Q: How does a nanobody grip a site made of a strand beside an alanine-rich helix, with short side chains in the middle and charges around the rim? The target is a nucleoid-associated protein from Planctomycetota.

Target sequence: MFKGLGNLGNIASMVGKLQEIPQKMQELNDQMRSERVSASSSCNHVEVVMNGIGEVQSVEIAPEILGVGGSEVVAPEDLQHAIRDATNAAGAAAKQLYASAISQLASDMDLNMPGVDGLLTSLTGGNG

Starting nanobody: EVQLVESGGGLVQAGGSLRLFCAASGFTISDNDMAWLRQAPGKRREWVATIDVDGDPDYADSVKDRFTISRDNAKNTVSLQMNSLKPEDTAIYFCARVLIRRDPRGNLTAYYWGQGTQVTVSS

In silico complex, binder last:
């Protein structure tokens, strides 16, 4: 916070904004649960969908690589790597989405103080 | 809040055309590769087209020469012009922001995608 704290009125306004944070964070988390990100492994054999707080919503594996109706059978190691890679990529995307939402919230609340983004992320368990 | 809102879907006869629009809010598309995905009934979600930050498009073979992706950074919108539509183009179409840039071989692409808009092509 640079030039926004010039008198008692500005200090009172800042305290009021900070008191809104718990509710605003809950609203943000609820909104993030409705968001969807996805990632697919190479060849589109595995797709993982997560919400904006990193909860897995679905895992799709192409039936043909499991031998169902298809000829494209893969080694177990390749399937395991595809699942890991798609899961990690979806998780990274969810973290990026969440970090962007935290930054937007801080900006919308006019909380451009040093360390606020890190504080908000720490309160939500993020590593941003 | 980050949102992608698709519009322009509907019912169209085979051989017809339709233009989809995507309005982005909560971020600027100018720094992002943007894409369209689609999901036909009973099928997995598939990539349709991408337009990179420089405006260079790329398309799935199944839609190449029939679909045109474009971006308007000033309006924060992406559009998809779909011509010569076929019944197999019937799907929910999703506007997407590319969150993890694909490597040179196209692996590990991750998307944030919107609610989607239904396109139905009747024969």
């Amino acid at each position: 916070m640079f030039k926004g704290l010039g008198n008692l009125g500005n200090i009172a306004s800042m305290v009021g904004k900070l008191q809104e944070i718990p509710q605003k964070m809950q609203e943000l988390n609820d909104q993030m649960r409705s968001e969807r990100v996805s990632a697919s492994s190479s060849c589109n054999h595995v797709e993982v969908v997560m919400n904006g707080i990193g909860e897995v919503q679905s895992v799709e594996i192409a039936p043909e690589i499991l031998g169902v109706g298809g000829s494209e059978v893969v080694a177990p190691e390749d399937l395991q790597h595809a699942i890991r890679d798609a899961t990690n990529a979806a998780g990274a995307a969810a973290k990026q989405l969440y970090a962007s939402a935290i930054s937007q919230l801080a900006s919308d609340m006019d909380l451009n103080m040093p360390g606020v983004d890190g504080l908000l992320t720490s309160l939500t368990g993020g590593n941003g | 809040e980050v949102q992608l809102v698709e519009s322009g879907g509907g019912l169209v006869q085979a051989g017809g055309s339709l233009r989809l629009f995507c309005a982005a809010s909560g971020f600027t598309i100018s720094d992002n590769d943007m894409a369209w995905l689609r999901q036909a009934p009973g099928k997995r979600r598939e990539w349709v087209a991408t337009i990179d930050v420089d405006g260079d498009p790329d398309y799935a073979d199944s839609v190449k020469d029939r679909f045109t992706i474009s971006r308007d950074n000033a309006k924060n919108t992406v559009s998809l012009q779909m011509n010569s539509l076929k019944p197999e183009d019937t799907a929910i179409y999703f506007c997407a922001r590319v969150l993890i840039r694909r490597d040179p071989r196209g692996n590990l692409t991750a998307y944030y995608w919107g609610q989607g808009t239904q396109v139905t092509v009747s024969s």

A: Such a site offers backbone hydrogen bonds, nonpolar packing and salt bridges. The structures and binding effects here are computed, so experiments might disagree. Numbering is sequential along each chain, not by antibody convention.

Q: The first design is L99→R + Y112→D, in the binder's CDR3 loop. L99 rests on target A93 and Q96, while Y112 covers target V37 and L97 and hydrogen-bonds to E35. What happens?

A: The pair is predicted to weaken binding, and no reliable pose emerges. Placing charges against largely nonpolar surface is probably costly, though either edit could be responsible.

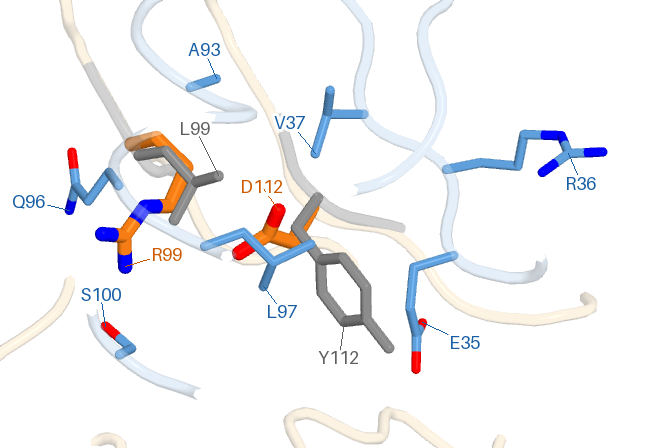
L99→R + Y112→D is overlaid on the earlier pose near target E35, A93 and L97, with old side chains gray, new ones orange and target residues blue. These views use one predicted model apiece and draw its polar contacts as dashes; the text follows the consensus of the predictions, so the two can differ.

Q: What about N107→S + Y111→T? N107 touches target S42, and Y111 pairs its backbone with target S38.

A: Predicted binding weakens, with no dependable pose. Threonine can make the same backbone bond, so that contact alone doesn't explain it.

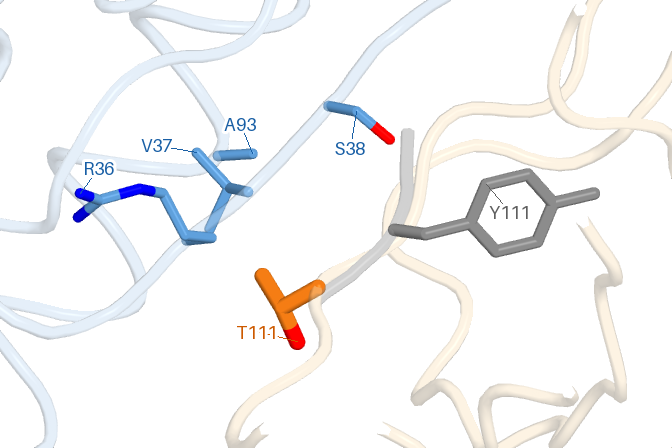
Y111→T is laid onto the earlier pose beside target V37 and S38.

Q: And N107→D + Y112→R, changing the contact with target S42 and the ring over E35, V37 and L97?

A: Binding is predicted to stay about the same. D107 meets target S41, R112 forms a salt bridge with E35, and binder L99 gains a backbone hydrogen bond to Q96. These may offset the lost ring packing.

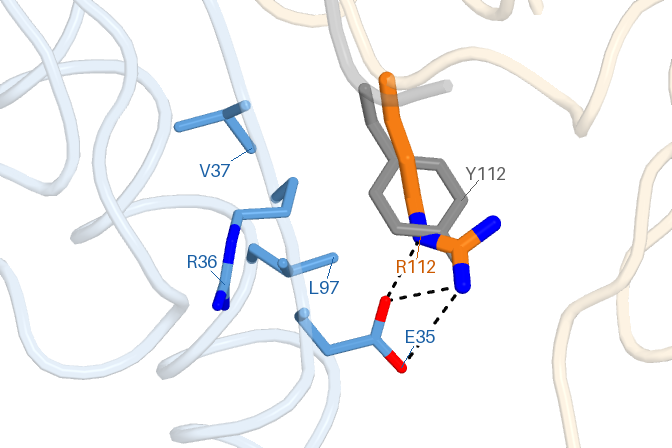
Y112→R appears with target E35, V37 and L97.

Q: R101→P replaces a CDR3 residue with no lasting target contact. Does it matter?

A: Predicted binding is essentially unchanged. Proline makes no steady contact either, and the loop seems to tolerate its rigidity.

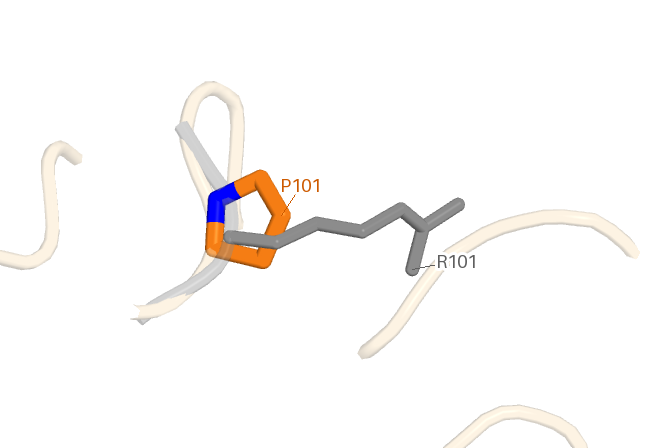
R101→P is shown with no target residue close enough to draw.

Q: What of T109→D, where threonine only grazes target S38, A39 and S40?

A: The prediction hardly moves, so the start remains the working design. Aspartate grazes the same residues, probably leaving its charge in water, and binder R102 now touches target A89.

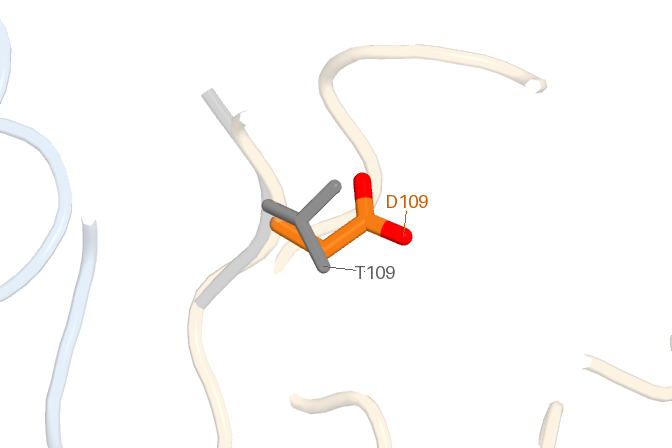
T109→D is shown without target residues.

Q: L99→F puts a ring where leucine meets target A93 and Q96. How does it fare?

A: It is predicted to strengthen binding and becomes the working design. F99 keeps both partners, and its broader face may cover the helix better. Binder I100 loses target A92, while framework V2 gains a backbone hydrogen bond to target Q31 and contact with S100 and A101.

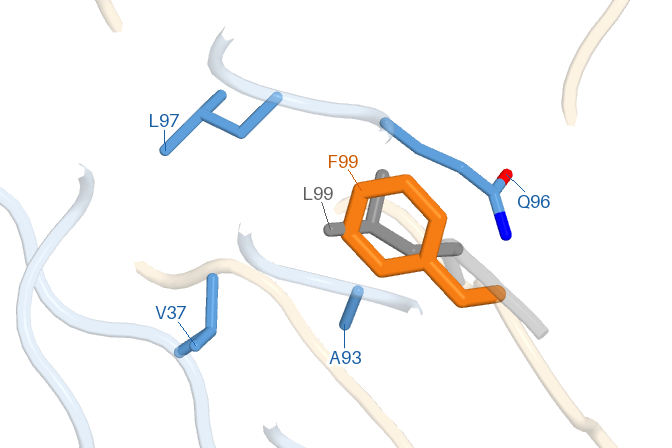
L99→F is shown against target V37, A93, Q96 and L97.

Q: In CDR1, F27 just brushes target Q104. What does F27→T do?

A: It weakens predicted binding. T27 has no steady contact, and binder V2 loses target Q31, S100 and A101. The ring may help position the nanobody's N-terminus.

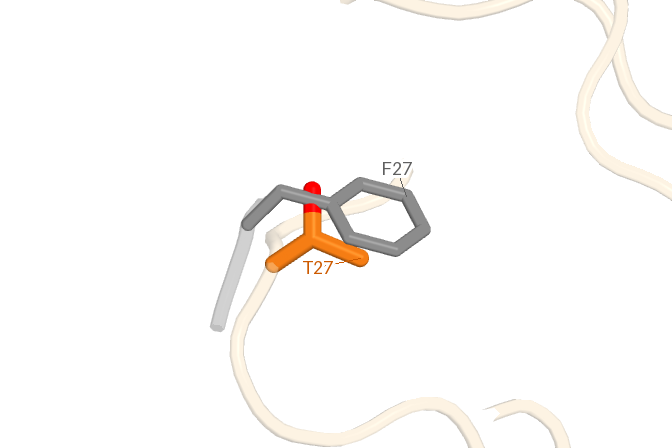
F27→T appears with no target residue in range.

Q: How about F99→H + Y111→E, at the ring against target A93 and Q96 and the backbone pairing with S38?

A: A large weakening is predicted, and the binder's placement becomes uncertain. Both edits make an aromatic position more polar, which may cost packing, but their effects can't be separated.

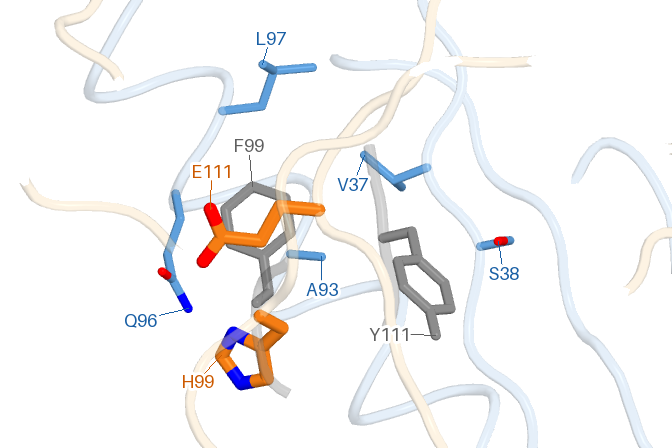
F99→H + Y111→E is overlaid on the earlier pose near target S38, A93 and Q96.

Q: In the working design, N107 skims target S40 through C43, and A110 sits against target A39. What about N107→Y + A110→L?

A: Together they are predicted to weaken binding greatly, leaving no trustworthy pose. Leucine may be too large for the space between strand and helix, though tyrosine could contribute.

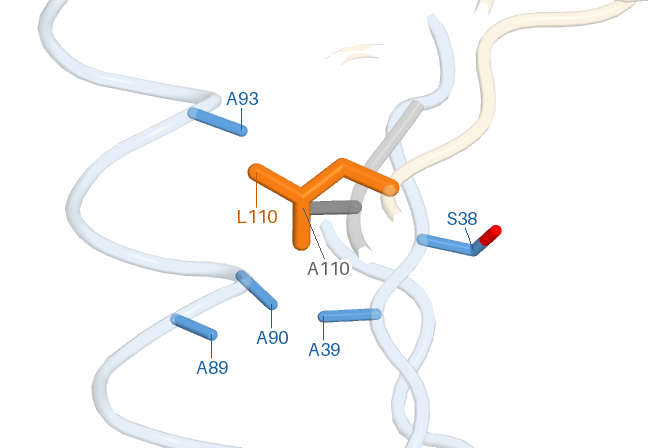
A110→L is shown among target A39, A89, A90 and A93.

Q: F99→L + T109→Q restores leucine against target A93 and Q96, and replaces a threonine whose backbone now bonds to target S40. The result?

A: Predicted binding is much weaker. Q109 keeps the backbone bond, L99 touches target V37 and A93, and binder I100 meets A92 and A93. Binder V2 loses the contacts that arrived with F99, suggesting that the reversal accounts for part of the loss.

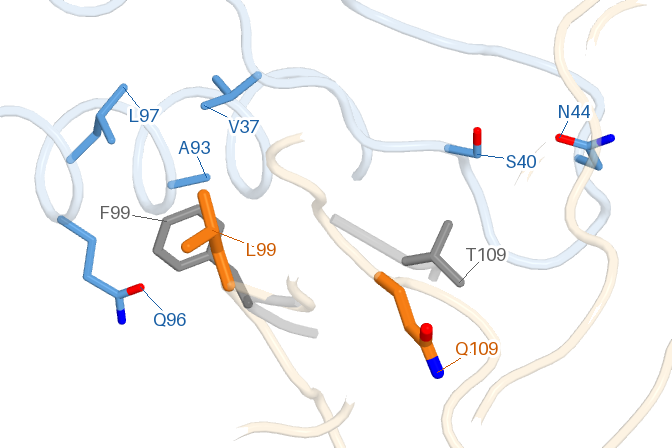
F99→L + T109→Q appears with target V37, S40, A93 and Q96.

Q: And N107→S + Y111→W, at the light touch around target S42 and the backbone pairing with S38?

A: This design is predicted to weaken binding sharply. W111 keeps the pairing, but S107 has no steady partner, and framework W113 loses its packing against target S38 and V49. The larger ring may disturb the local fit, although neither edit is isolated.

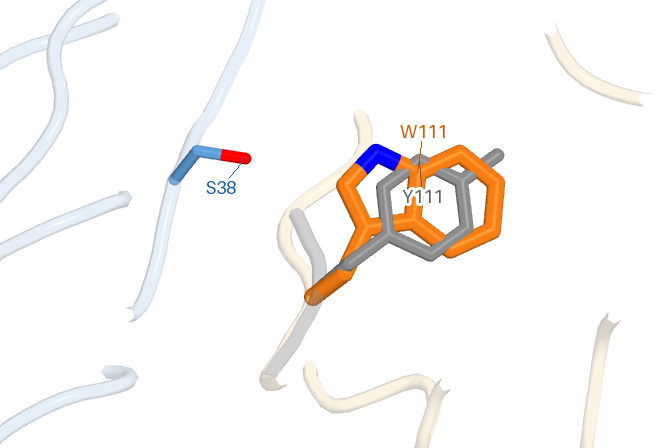
Y111→W is shown beside target S38.

Q: R102→D reverses a CDR3 charge with no stable target contact in the working design. Any effect?

A: Binding is predicted to weaken. D102 also lacks a partner, and binder W113 loses target V49. The contacts don't clearly explain this, though repulsion from acidic target residues such as D85 is possible.

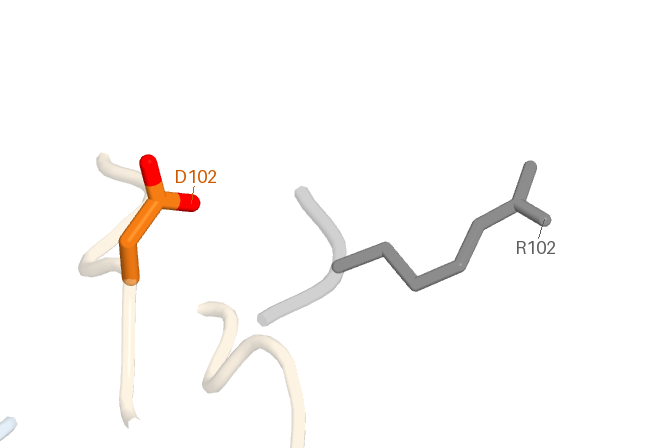
R102→D is shown with the old binder laid onto the new pose and no target residues drawn.

Q: What about F99→L + Y112→N? F99 lies on target A93 and Q96, and Y112 on E35, V37 and L97.

A: Modelled binding weakens steeply, without a settled pose. Removing both rings probably uncovers nonpolar surface, and asparagine cannot offer the salt bridge that arginine makes at 112.

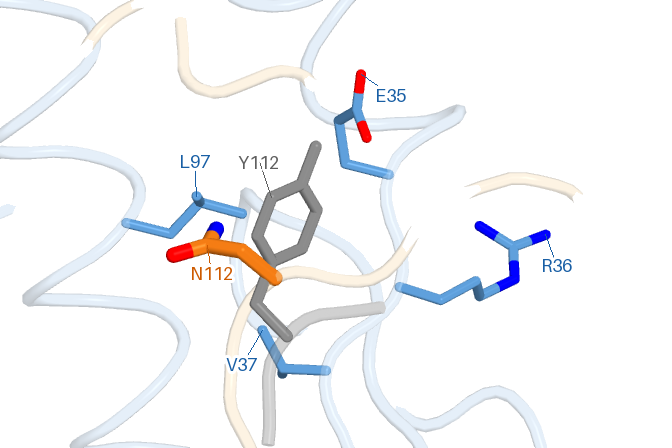
Y112→N is laid onto the earlier pose near target E35, V37 and L97.

Q: A110→W changes only the alanine facing target A39. What follows?

A: It is predicted to weaken binding greatly, and no clear pose forms. As with leucine here, crowding is the likely cause: a methyl group may be about all that fits.

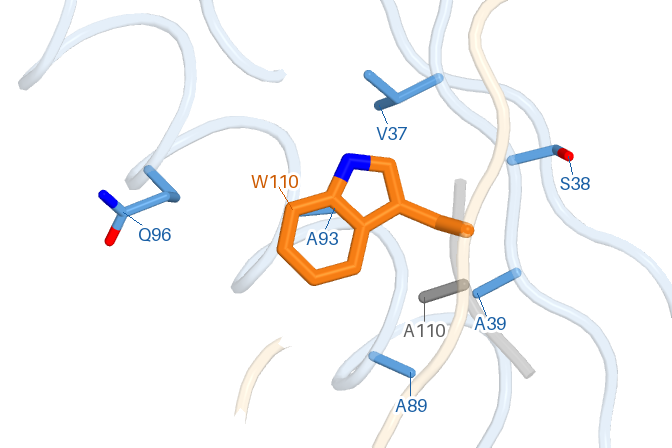
A110→W appears among target S38, A39, A89 and A93.

Q: D58→Y + D103→T replaces aspartates in CDR2 and CDR3, neither in steady contact with the target. How does that compare?

A: The pair strengthens predicted binding and joins F99 in the working design. T103 rests against target D85, while Y58 has no lasting contact. Removing a negative charge near D85 plausibly helps, but neither edit can take sole credit.

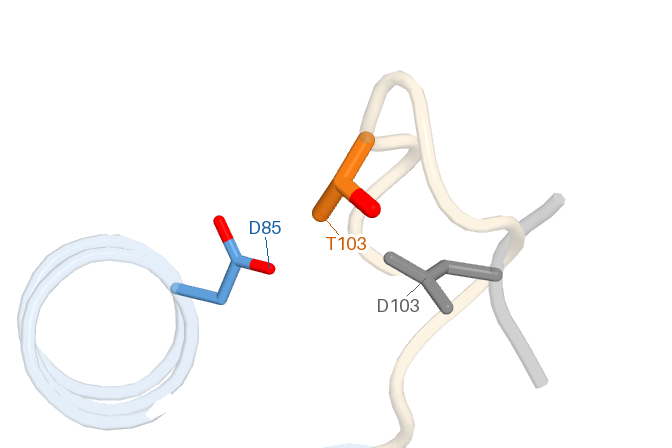
D103→T is shown by target D85, with the old binder laid onto the new pose.

Q: And Y111→S alone, where tyrosine's backbone bonds to target S38?

A: Much weaker binding is predicted, with no reliable placement. Serine has the same backbone groups, so the side chain evidently matters, perhaps by holding CDR3 in shape for pairing.

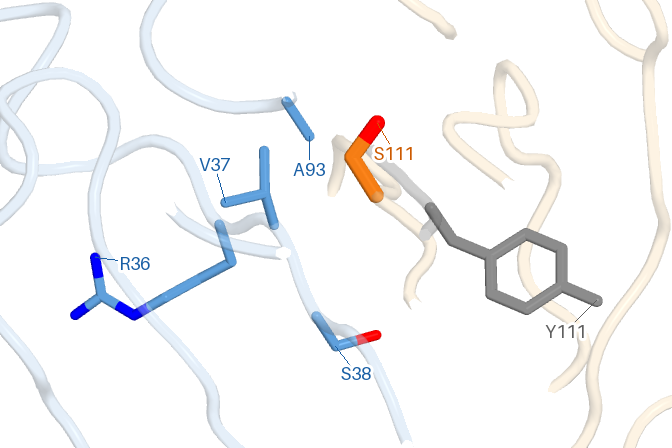
Y111→S is overlaid on the earlier pose near target R36, V37 and S38.

Q: Which design is best overall?

A: The one carrying D58→Y + L99→F + D103→T. It is predicted to bind far more strongly than the start, with moderate confidence in its interface.

Final sequence: EVQLVESGGGLVQAGGSLRLFCAASGFTISDNDMAWLRQAPGKRREWVATIDVDGDPYYADSVKDRFTISRDNAKNTVSLQMNSLKPEDTAIYFCARVFIRRTPRGNLTAYYWGQGTQVTVSS

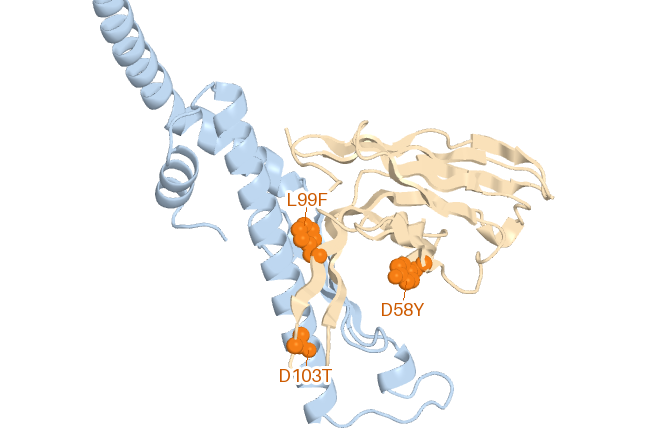
The final complex shows the target in pale blue and the binder in pale orange, with D58→Y + L99→F + D103→T as orange spheres.

Q: So what does this target want from a binder?

A: The predictions favor backbone pairing along the target strand, with binder Y111 bonded to S38 and W113 to R36, and a small alanine at 110 against target A39. Tyrosine is preferred at 111 even though its bond uses the backbone. On the helix, they favor phenylalanine at 99 over target A93 and Q96. Binder Y112 spans target V37 and L97 while bonding to E35, and arginine may be a workable substitute.

Around the rim, the final model pairs binder R45 with target E47 and binder R105 with target D85, with neutral T103 alongside, although R105 also lies near the like-charged target R84. The predictions argue against bulk at binder position 110, a small polar residue at 111 and aspartate at 102. They also favor keeping binder F27, which seems to support the interface while scarcely touching the target.